Biochemist: The target is the Immunity protein 35 domain-containing protein from Streptomyces.

Target sequence: MTAGIVWDAVRAPYSALGDGFTAPEELRSTVKALGVGAVWCDPFLPAIYILVPPGTSGYWPRDRGLVGVVCLGGNPPFSQCIVVPSLDRTSPPGHYWLIPPDYGGPVLADPEHLYEALCARAAEAASSAPTTR

Starting binder sequence: SAYRKAFERMLDFVDVIYDELNPKSEKMREAFRRMRELVKKYAKEPSIEALENLIEDLEELAEEYDPDDEEDKIILKYIFALIDRAEFYREMLQ

This is the structural model for those sequences.
């Protein structure tokens, strides 16, 4: 199923979720805690892609949003830019699903919930400011 | 540097896609070679300016391809994917 017909995607850098993701299971656990649906990762950026309803990109906050977090629409040119892993890719190397769309739950995340969850993590990171500079 | 790593990751992206796509067309092989060479060109002195110049050169490269041609659509997809990745790094590292 091609992007833009059934979903949009929110791309969040790993840094929006935390730091030091060295094992796939650490990232997977963190992503599951967001309370979302299907998610794949691109370890080359690095970033995750969280599936959201088509049209979300039209109203996702852009002006003072989370650093590096964007909502990508399924329409050209965005749908033509996205590399989506095949469904059987669930572990490294390369792009792979952290929560595959056939996992048995809702495929698409609720955009308002997702935005709030990411904001909460950003606020958490700010309150945990480095102890030494 | 963080910019050096960004360029290394963009080069890795181009190489992985080329290997997975395994293009049979000389036109497509040449397009990927040109993308790769542009990344390498600016990777020599990594900086925010290098990212901006890379984006400019990739946009110029994209102009050589016809979005109504089936093969060129595939080439354009990956040129724009590379531009999007460079813009991601520009945003993250500024």
């Amino acid at each position: 199923m091609t992007a833009g017909i059934v979903w949009d995607a929110v791309r969040a850098p790993y840094s929006a979720l935390g730091d030091g993701f060295t094992a796939p299971e650490e990232l997977r656990s963190t992503v599951k805690a967001l309370g979302v649906g299907a998610v794949w990762c691109d370890p080359f950026l690095p970033a995750i892609y969280i599936l959201v309803p088509p049209g979300t990109s039209g109203y996702w906050p852009r002006d003072r949003g989370l650093v590096g977090v964007v909502c990508l629409g399924g329409n050209p040119p965005f749908s033509q830019c996205i590399v989506v892993p095949s469904l059987d890719r669930t572990s490294p190397p390369g792009h792979y699903w952290l929560i595959p769309p056939d996992y048995g739950g809702p495929v698409l995340a609720d955009p308002e919930h997702l935005y709030e969850a990411l904001c909460a993590r950003a606020a958490e990171a700010a309150s945990s400011a480095p102890t030494t500079r | 540097s963080a910019y050096r790593k960004a360029f290394e990751r963009m080069l890795d992206f181009v190489d992985v896609i080329y290997d997975e796509l395994n293009p049979k067309s000389e036109k497509m092989r040449e397009a990927f070679r040109r993308m790769r060479e542009l990344v390498k060109k600016y990777a020599k002195e990594p900086s925010i300016e290098a990212l901006e110049n890379l984006i400019e050169d990739l946009e110029e490269l994209a102009e050589e391809y016809d979005p109504d041609d089936e093969e060129d659509k595939i080439i354009l997809k990956y040129i724009f994917a590379l531009i999007d990745r460079a813009e991601f790094y520009r945003e993250m590292l500024q």

Structural biologist: All structures and binding effects here are computational predictions, with no experimental measurements behind them.

Biochemist: The first design edits the binder's fourth helix with D84N+F88L. How does it fare?

Structural biologist: It ranks lower than the start. Originally, binder Asp84 forms a salt bridge with target Arg11, and binder Phe88 rests against target Arg11, Pro13 and Leu45. Losing the charge or the ring could matter, but the edited binder has no reliable predicted placement.

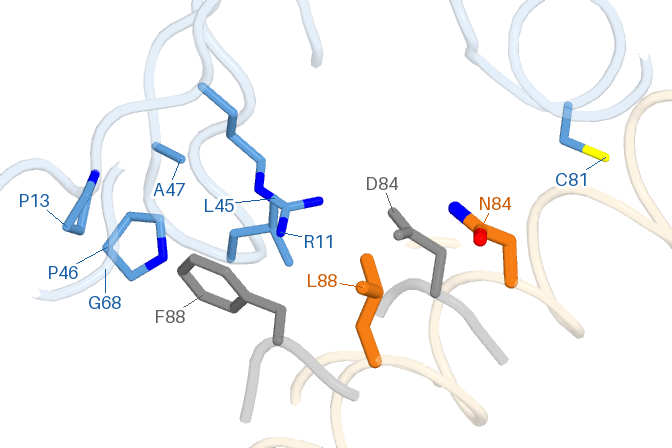
F88L and D84N near target Arg11, Pro13 and Leu45, with old side chains gray, new ones orange and target residues blue. Throughout, dashed lines are the polar contacts of just the one model drawn; the discussion ignores those that don't recur across predictions.

Biochemist: What about V16F+E49R, in the first and third helices?

Structural biologist: That is predicted to improve binding greatly, and it becomes the parent. Binder Val16 meets only target Phe44, whereas phenylalanine also reaches Pro93 and Gly94. Position 49 makes no lasting target contact either way, so the ring is the likelier cause, though the edits aren't separated.

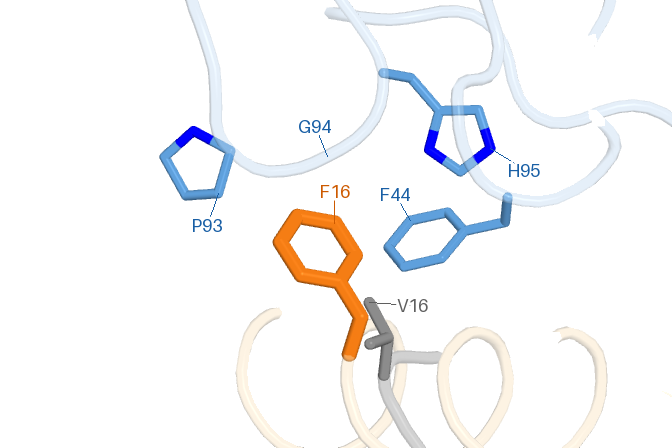
V16F beside target Phe44, Pro93, Gly94 and His95.

Biochemist: And I17L+D84E on that parent?

Structural biologist: It ranks lower. Binder residue 17 only grazes target Val83 in either form, while Glu84 keeps the Arg11 salt bridge and adds contact with target Cys81. The cost may lie in the first helix: binder Phe13 loses target Val83 and His95, and Phe16 trades Pro93 for His95.

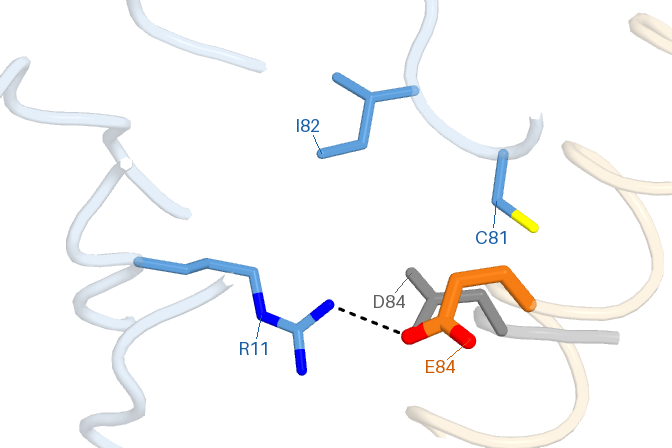
D84E with target Arg11, Cys81 and Ile82.

Biochemist: What happens with F16V+K77F?

Structural biologist: The pair is expected to hurt. In the fourth helix, Phe77 lies against the target loop from Gln80 to Val83, which lysine only brushes. But Val16 gives up target Pro93 and Gly94, and binder Asp12 and Phe13 lose target Phe44, losses that seem to outweigh the new packing.

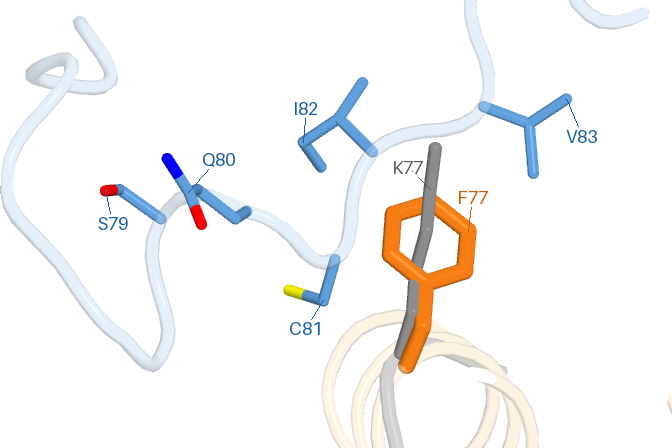
K77F alongside target Gln80, Cys81, Ile82 and Val83.

Biochemist: Suppose we add one hydroxyl and remove another, with F13Y+Y89F?

Structural biologist: It ranks about level, so the parent stays. Binder Tyr13 keeps target Phe44 but loses Val83 and His95. In the fourth helix, Phe89 still contacts target Leu45, without tyrosine's hydrogen bonding to the Phe44 and Leu45 backbone. Binder Arg9 gains a hydrogen bond to the target's Pro43 backbone, perhaps compensating.

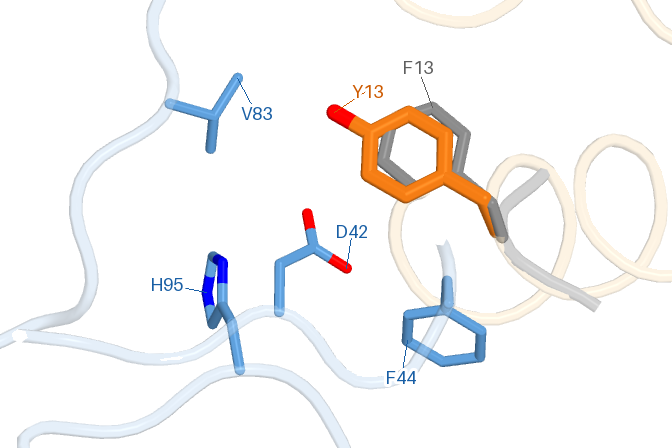
F13Y near target Phe44, Val83 and His95.

Biochemist: What does F13L do alone?

Structural biologist: It is predicted to impair binding severely. The parent's Phe13 spans target Phe44, Val83 and His95, while the leucine version cannot be placed with confidence. Since this is a lone edit, hydrophobicity appears insufficient here, and the broad, flat ring probably matters.

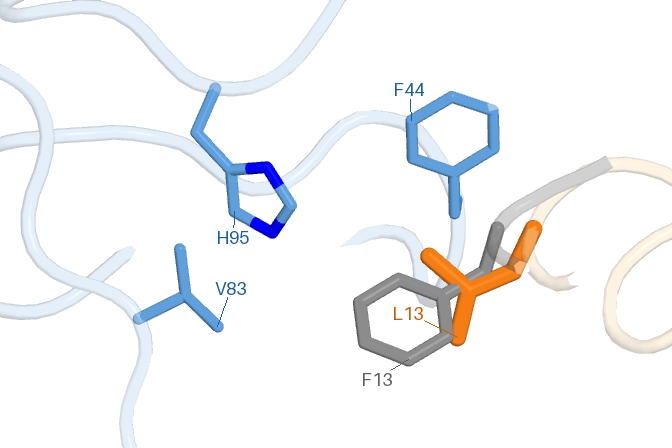
F13L among target Phe44, Val83 and His95.

Biochemist: And F13L+Y89W?

Structural biologist: That ranks far lower, again with an uncertain binding arrangement. It replaces both the binder's Phe13 ring and the tyrosine that bonds to the target backbone. Tryptophan offers no rescue, but F13L is so damaging alone that we learn little about Trp89.

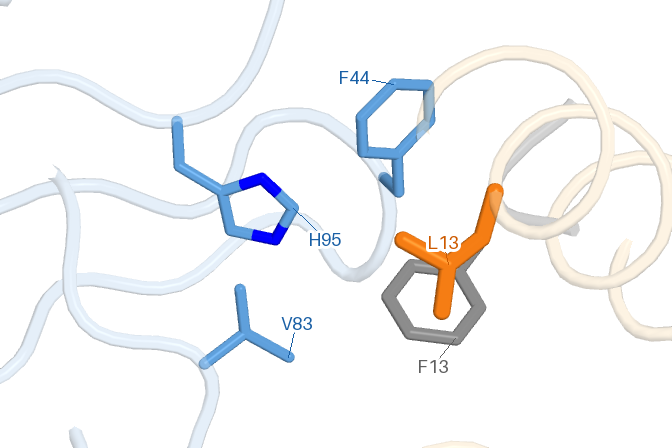
F13L shown with target Phe44, Val83 and His95.

Biochemist: How does F16Y+F80V compare?

Structural biologist: It is expected to hurt. Binder Tyr16 holds target Phe44 and Gly94 but loses Pro93, possibly because the hydroxyl shifts the ring. In the fourth helix, Val80 contacts target Cys81 as phenylalanine does, though with less surface to offer. Binder Arg9 gains the Pro43 backbone bond, apparently not enough to compensate.

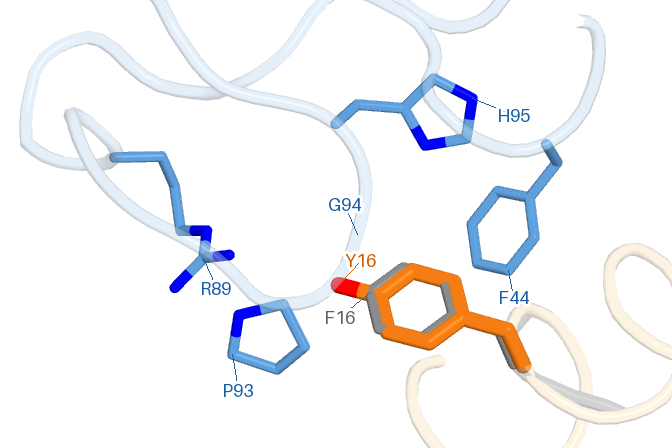
F16Y next to target Phe44, Pro93 and Gly94.

Biochemist: What about glutamines, with F13Q+F88Q?

Structural biologist: The design ranks far below the parent and has no dependable modelled position. Flexible polar side chains probably make poor substitutes for the rings covering target Phe44 and Val83 on one side, and Pro13 and Leu45 on the other. Their separate costs are unknown.

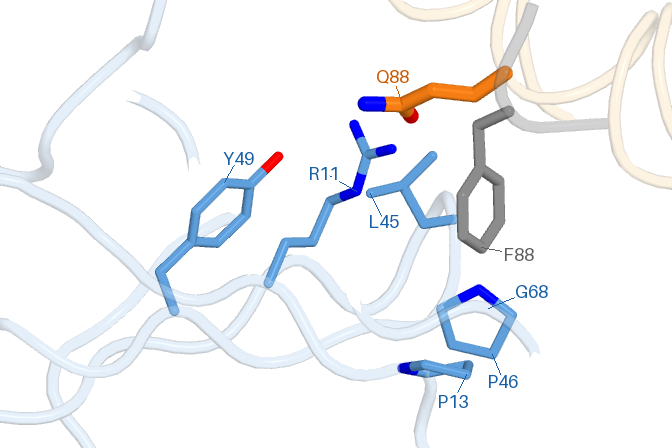
F88Q near target Arg11, Pro13 and Leu45.

Biochemist: And leucines, with F16L+A81L?

Structural biologist: They are predicted to impair binding sharply. Binder Leu16 retains only target Phe44, missing Pro93 and Gly94. In the fourth helix, Leu81 merely skims target Cys81 and Val83, little more than alanine manages. Binder Arg9 and Phe13 also lose Phe44, and Phe13 loses Val83, suggesting a wider loosening.

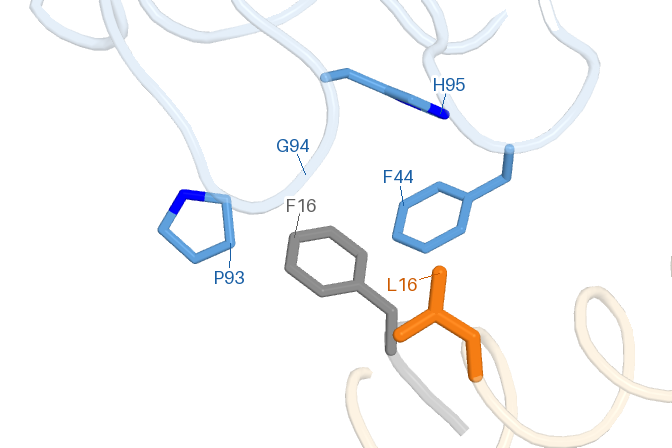
F16L with target Phe44, Pro93 and Gly94.

Biochemist: What is the outcome of R9Q+F80Q?

Structural biologist: It ranks much lower. In the binder's first helix, Arg9 lies along target Phe44 and Pro46, but the shorter glutamine keeps only Phe44. Binder Gln80 still meets target Cys81, and Asp84 now does too. Lost reach or lost hydrophobic surface may contribute, though the contacts hardly explain so large a drop.

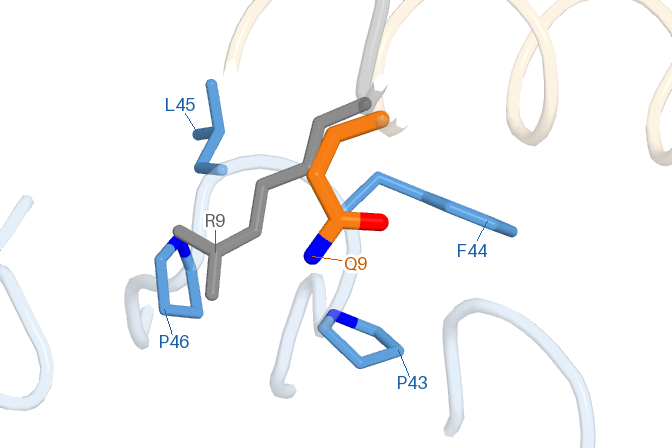
R9Q beside target Phe44, Leu45 and Pro46.

Biochemist: What if we shrink two side chains with F13V+F80A?

Structural biologist: That is expected to hurt a great deal. Binder Val13 meets target Phe44 without reaching Val83 or His95, and Ala80 hardly contacts target Cys81, where phenylalanine sits snugly. Both edits probably leave target surface uncovered.

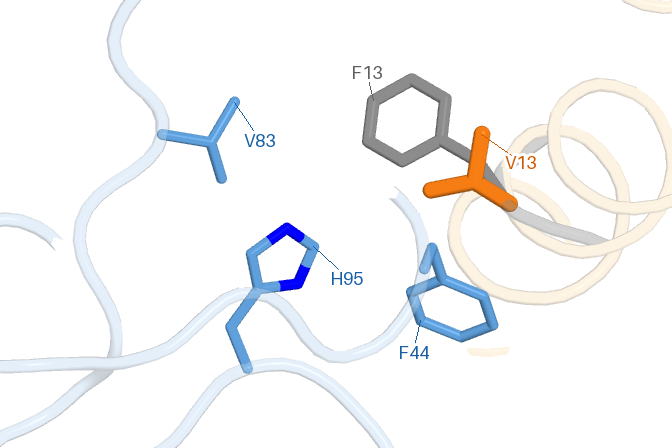
F13V near target Phe44, Val83 and His95.

Biochemist: How about F16I+F88L?

Structural biologist: It ranks far lower, and its placement is too uncertain to assign new contacts. The parent's Phe16 covers target Phe44, Pro93 and Gly94, and its Phe88 covers Arg11, Pro13 and Leu45. Rings stack well against proline, which branched side chains may struggle to imitate.

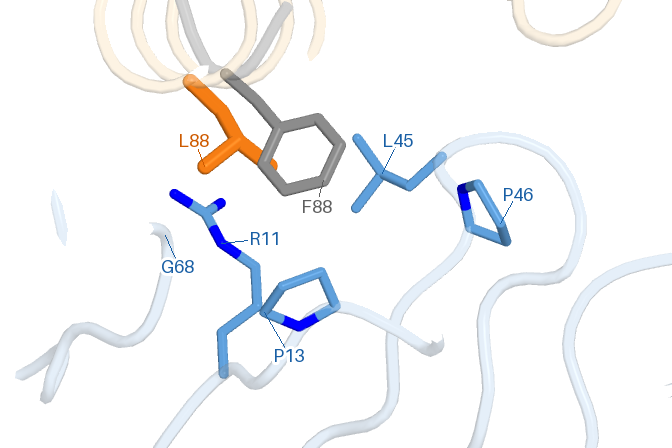
F88L by target Arg11, Pro13 and Leu45.

Biochemist: Next is F13M+D84Q.

Structural biologist: It is predicted to impair binding heavily. Binder Met13 keeps target Phe44 but not Val83 or His95. Neutral Gln84 loses the salt bridge and only brushes target Arg11, Leu72 and Cys81. Binder Met92 also leaves target Pro13, and a new hydrogen bond from binder Arg85 to His95 seems too little to offset this.

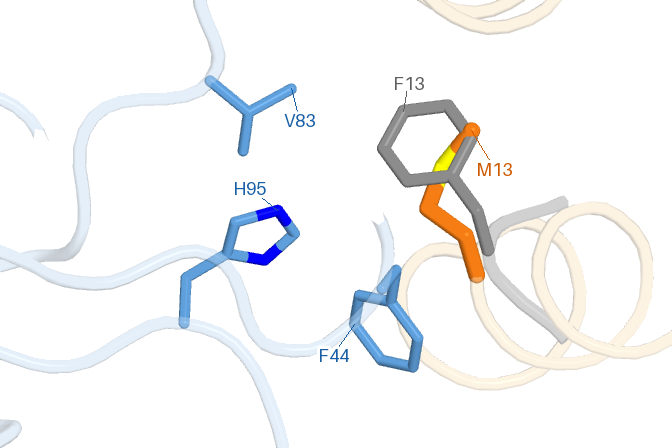
F13M with target Phe44, Val83 and His95.

Biochemist: What about removing two positive charges with R9M+K77E?

Structural biologist: The design ranks lower. Binder Met9, like glutamine, contacts target Phe44 but misses Pro46. Glu77 stays at the fringe of target Gln80 and Cys81, losing lysine's light touch on Ile82. Binder Phe80 and Asp84 gain packing on that loop, so the shorter reach at 9 or the altered charge may be responsible.

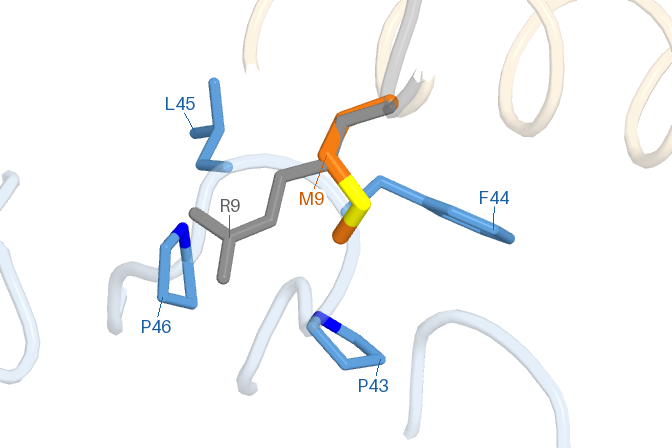
R9M near target Phe44, Leu45 and Pro46.

Biochemist: And I17V+D84F?

Structural biologist: Those edits are expected to hurt. Binder Val17 loses isoleucine's faint contact with target Val83. Phe84 settles against target Leu72 and Cys81 but cannot form the Arg11 salt bridge, so the new packing may not repay the lost charge pairing.

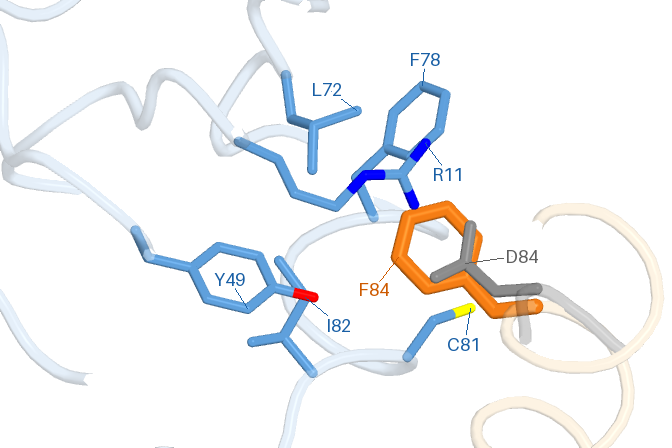
D84F among target Arg11, Leu72 and Cys81.

Biochemist: How does L11A+F16V turn out?

Structural biologist: It ranks far lower. Binder Val16 again lacks target Pro93 and Gly94, and Phe13 loses target Phe44. Binder residue 11 has no persistent target contact either way, so any cost from alanine is presumably indirect, perhaps through weaker support of the first helix.

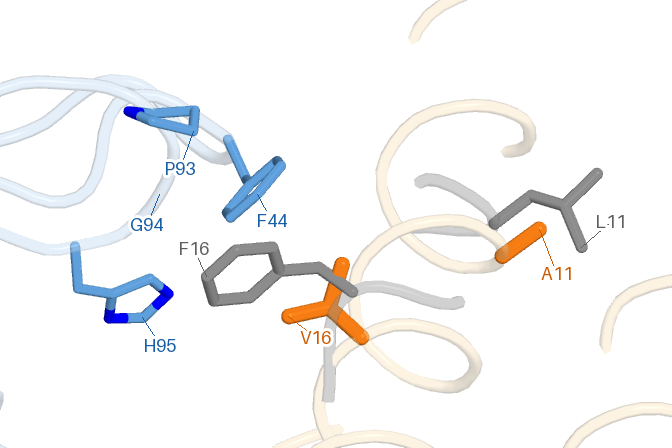
F16V and L11A, with target Phe44, Pro93 and Gly94.

Biochemist: What does Y89H do by itself?

Structural biologist: It is predicted to improve binding and becomes the parent. Binder His89 stays against target Leu45 but drops tyrosine's backbone hydrogen bonding. Binder Phe16 gains target His95, while Phe13 loses Val83 and His95. These contacts don't explain the gain, though they suggest tyrosine's bonding is dispensable.

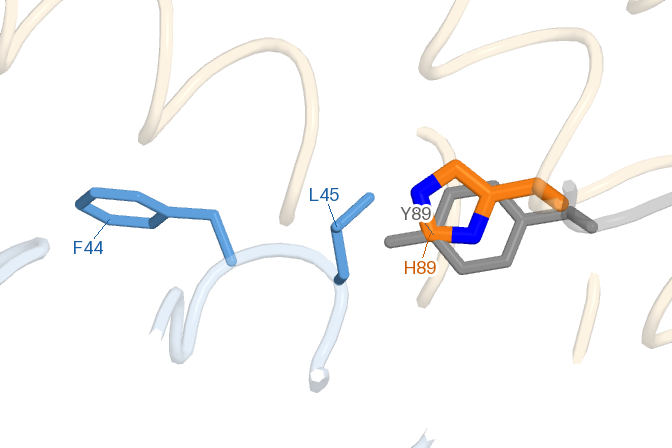
Y89H beside target Phe44 and Leu45.

Biochemist: And K77F+A81S on this parent?

Structural biologist: It ranks higher, and both edits are kept. Lys77 and Ala81 only skirt the target, whereas Phe77 lies along target Gln80 to Val83, and Ser81 nestles against Cys81, hydrogen bonding to its backbone. Binder Phe13 regains Val83 and His95, and Arg85 bonds to His95. In exchange, binder Phe16 loses His95, Tyr78 loses Val83 and Phe80 loses Cys81. Neither edit is isolated, but K77F's earlier poor showing may reflect its pairing with F16V.

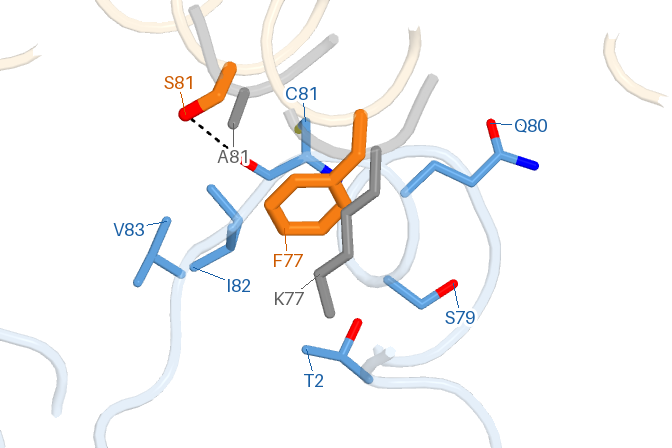
K77F and A81S along target Gln80, Cys81, Ile82 and Val83.

Biochemist: Which design is best overall?

Structural biologist: This last one, carrying V16F+E49R+K77F+A81S+Y89H. It ranks far above the start, with a confidently predicted interface.

Final binder sequence: SAYRKAFERMLDFVDFIYDELNPKSEKMREAFRRMRELVKKYAKEPSIRALENLIEDLEELAEEYDPDDEEDKIILFYIFSLIDRAEFHREMLQ

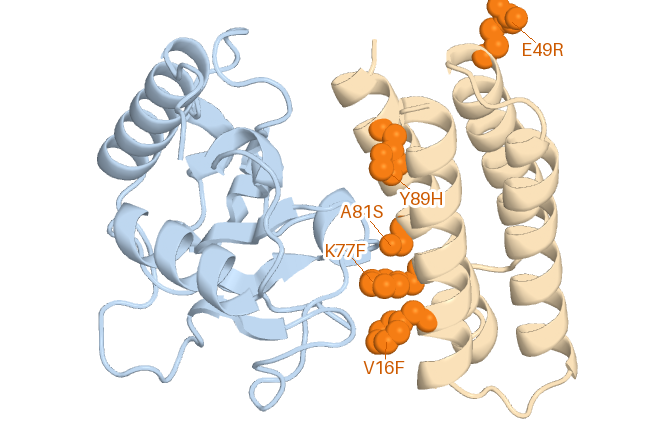
The final complex, with the target pale blue, the binder pale orange and side chains that differ from the start as orange spheres.

Biochemist: So what does this target want from a binder?

Structural biologist: The predictions favor aromatic packing supported by charge pairs. In the binder's first helix, Arg9, Asp12, Phe13 and Phe16 gather around target Phe44. Arg9 extends to Pro46, Phe13 to Val83 and His95, and Phe16 to Pro93 and Gly94.

In the binder's fourth helix, they favor a ring at 77 with a small hydrogen-bonding serine at 81, facing the target's Gln80 to Val83 loop. Binder Asp84 and Arg85 pair with target Arg11 and Asp42, respectively. Binder Phe88 covers target Arg11, Pro13, Leu45 and Ala47, histidine is preferred to tyrosine at 89 beside Leu45, and Met92 meets target Pro13 and Val67.

Biochemist: And what should a designer avoid?

Structural biologist: The predictions disfavor nonaromatic side chains at binder positions 13, 16 and 88, replacing Arg9 or Asp84, and shrinking Phe80. Of these, only leucine at 13 is judged alone, so the other warnings are less certain. They favor keeping the existing rings and salt bridges while extending contact onto the neighboring target loops.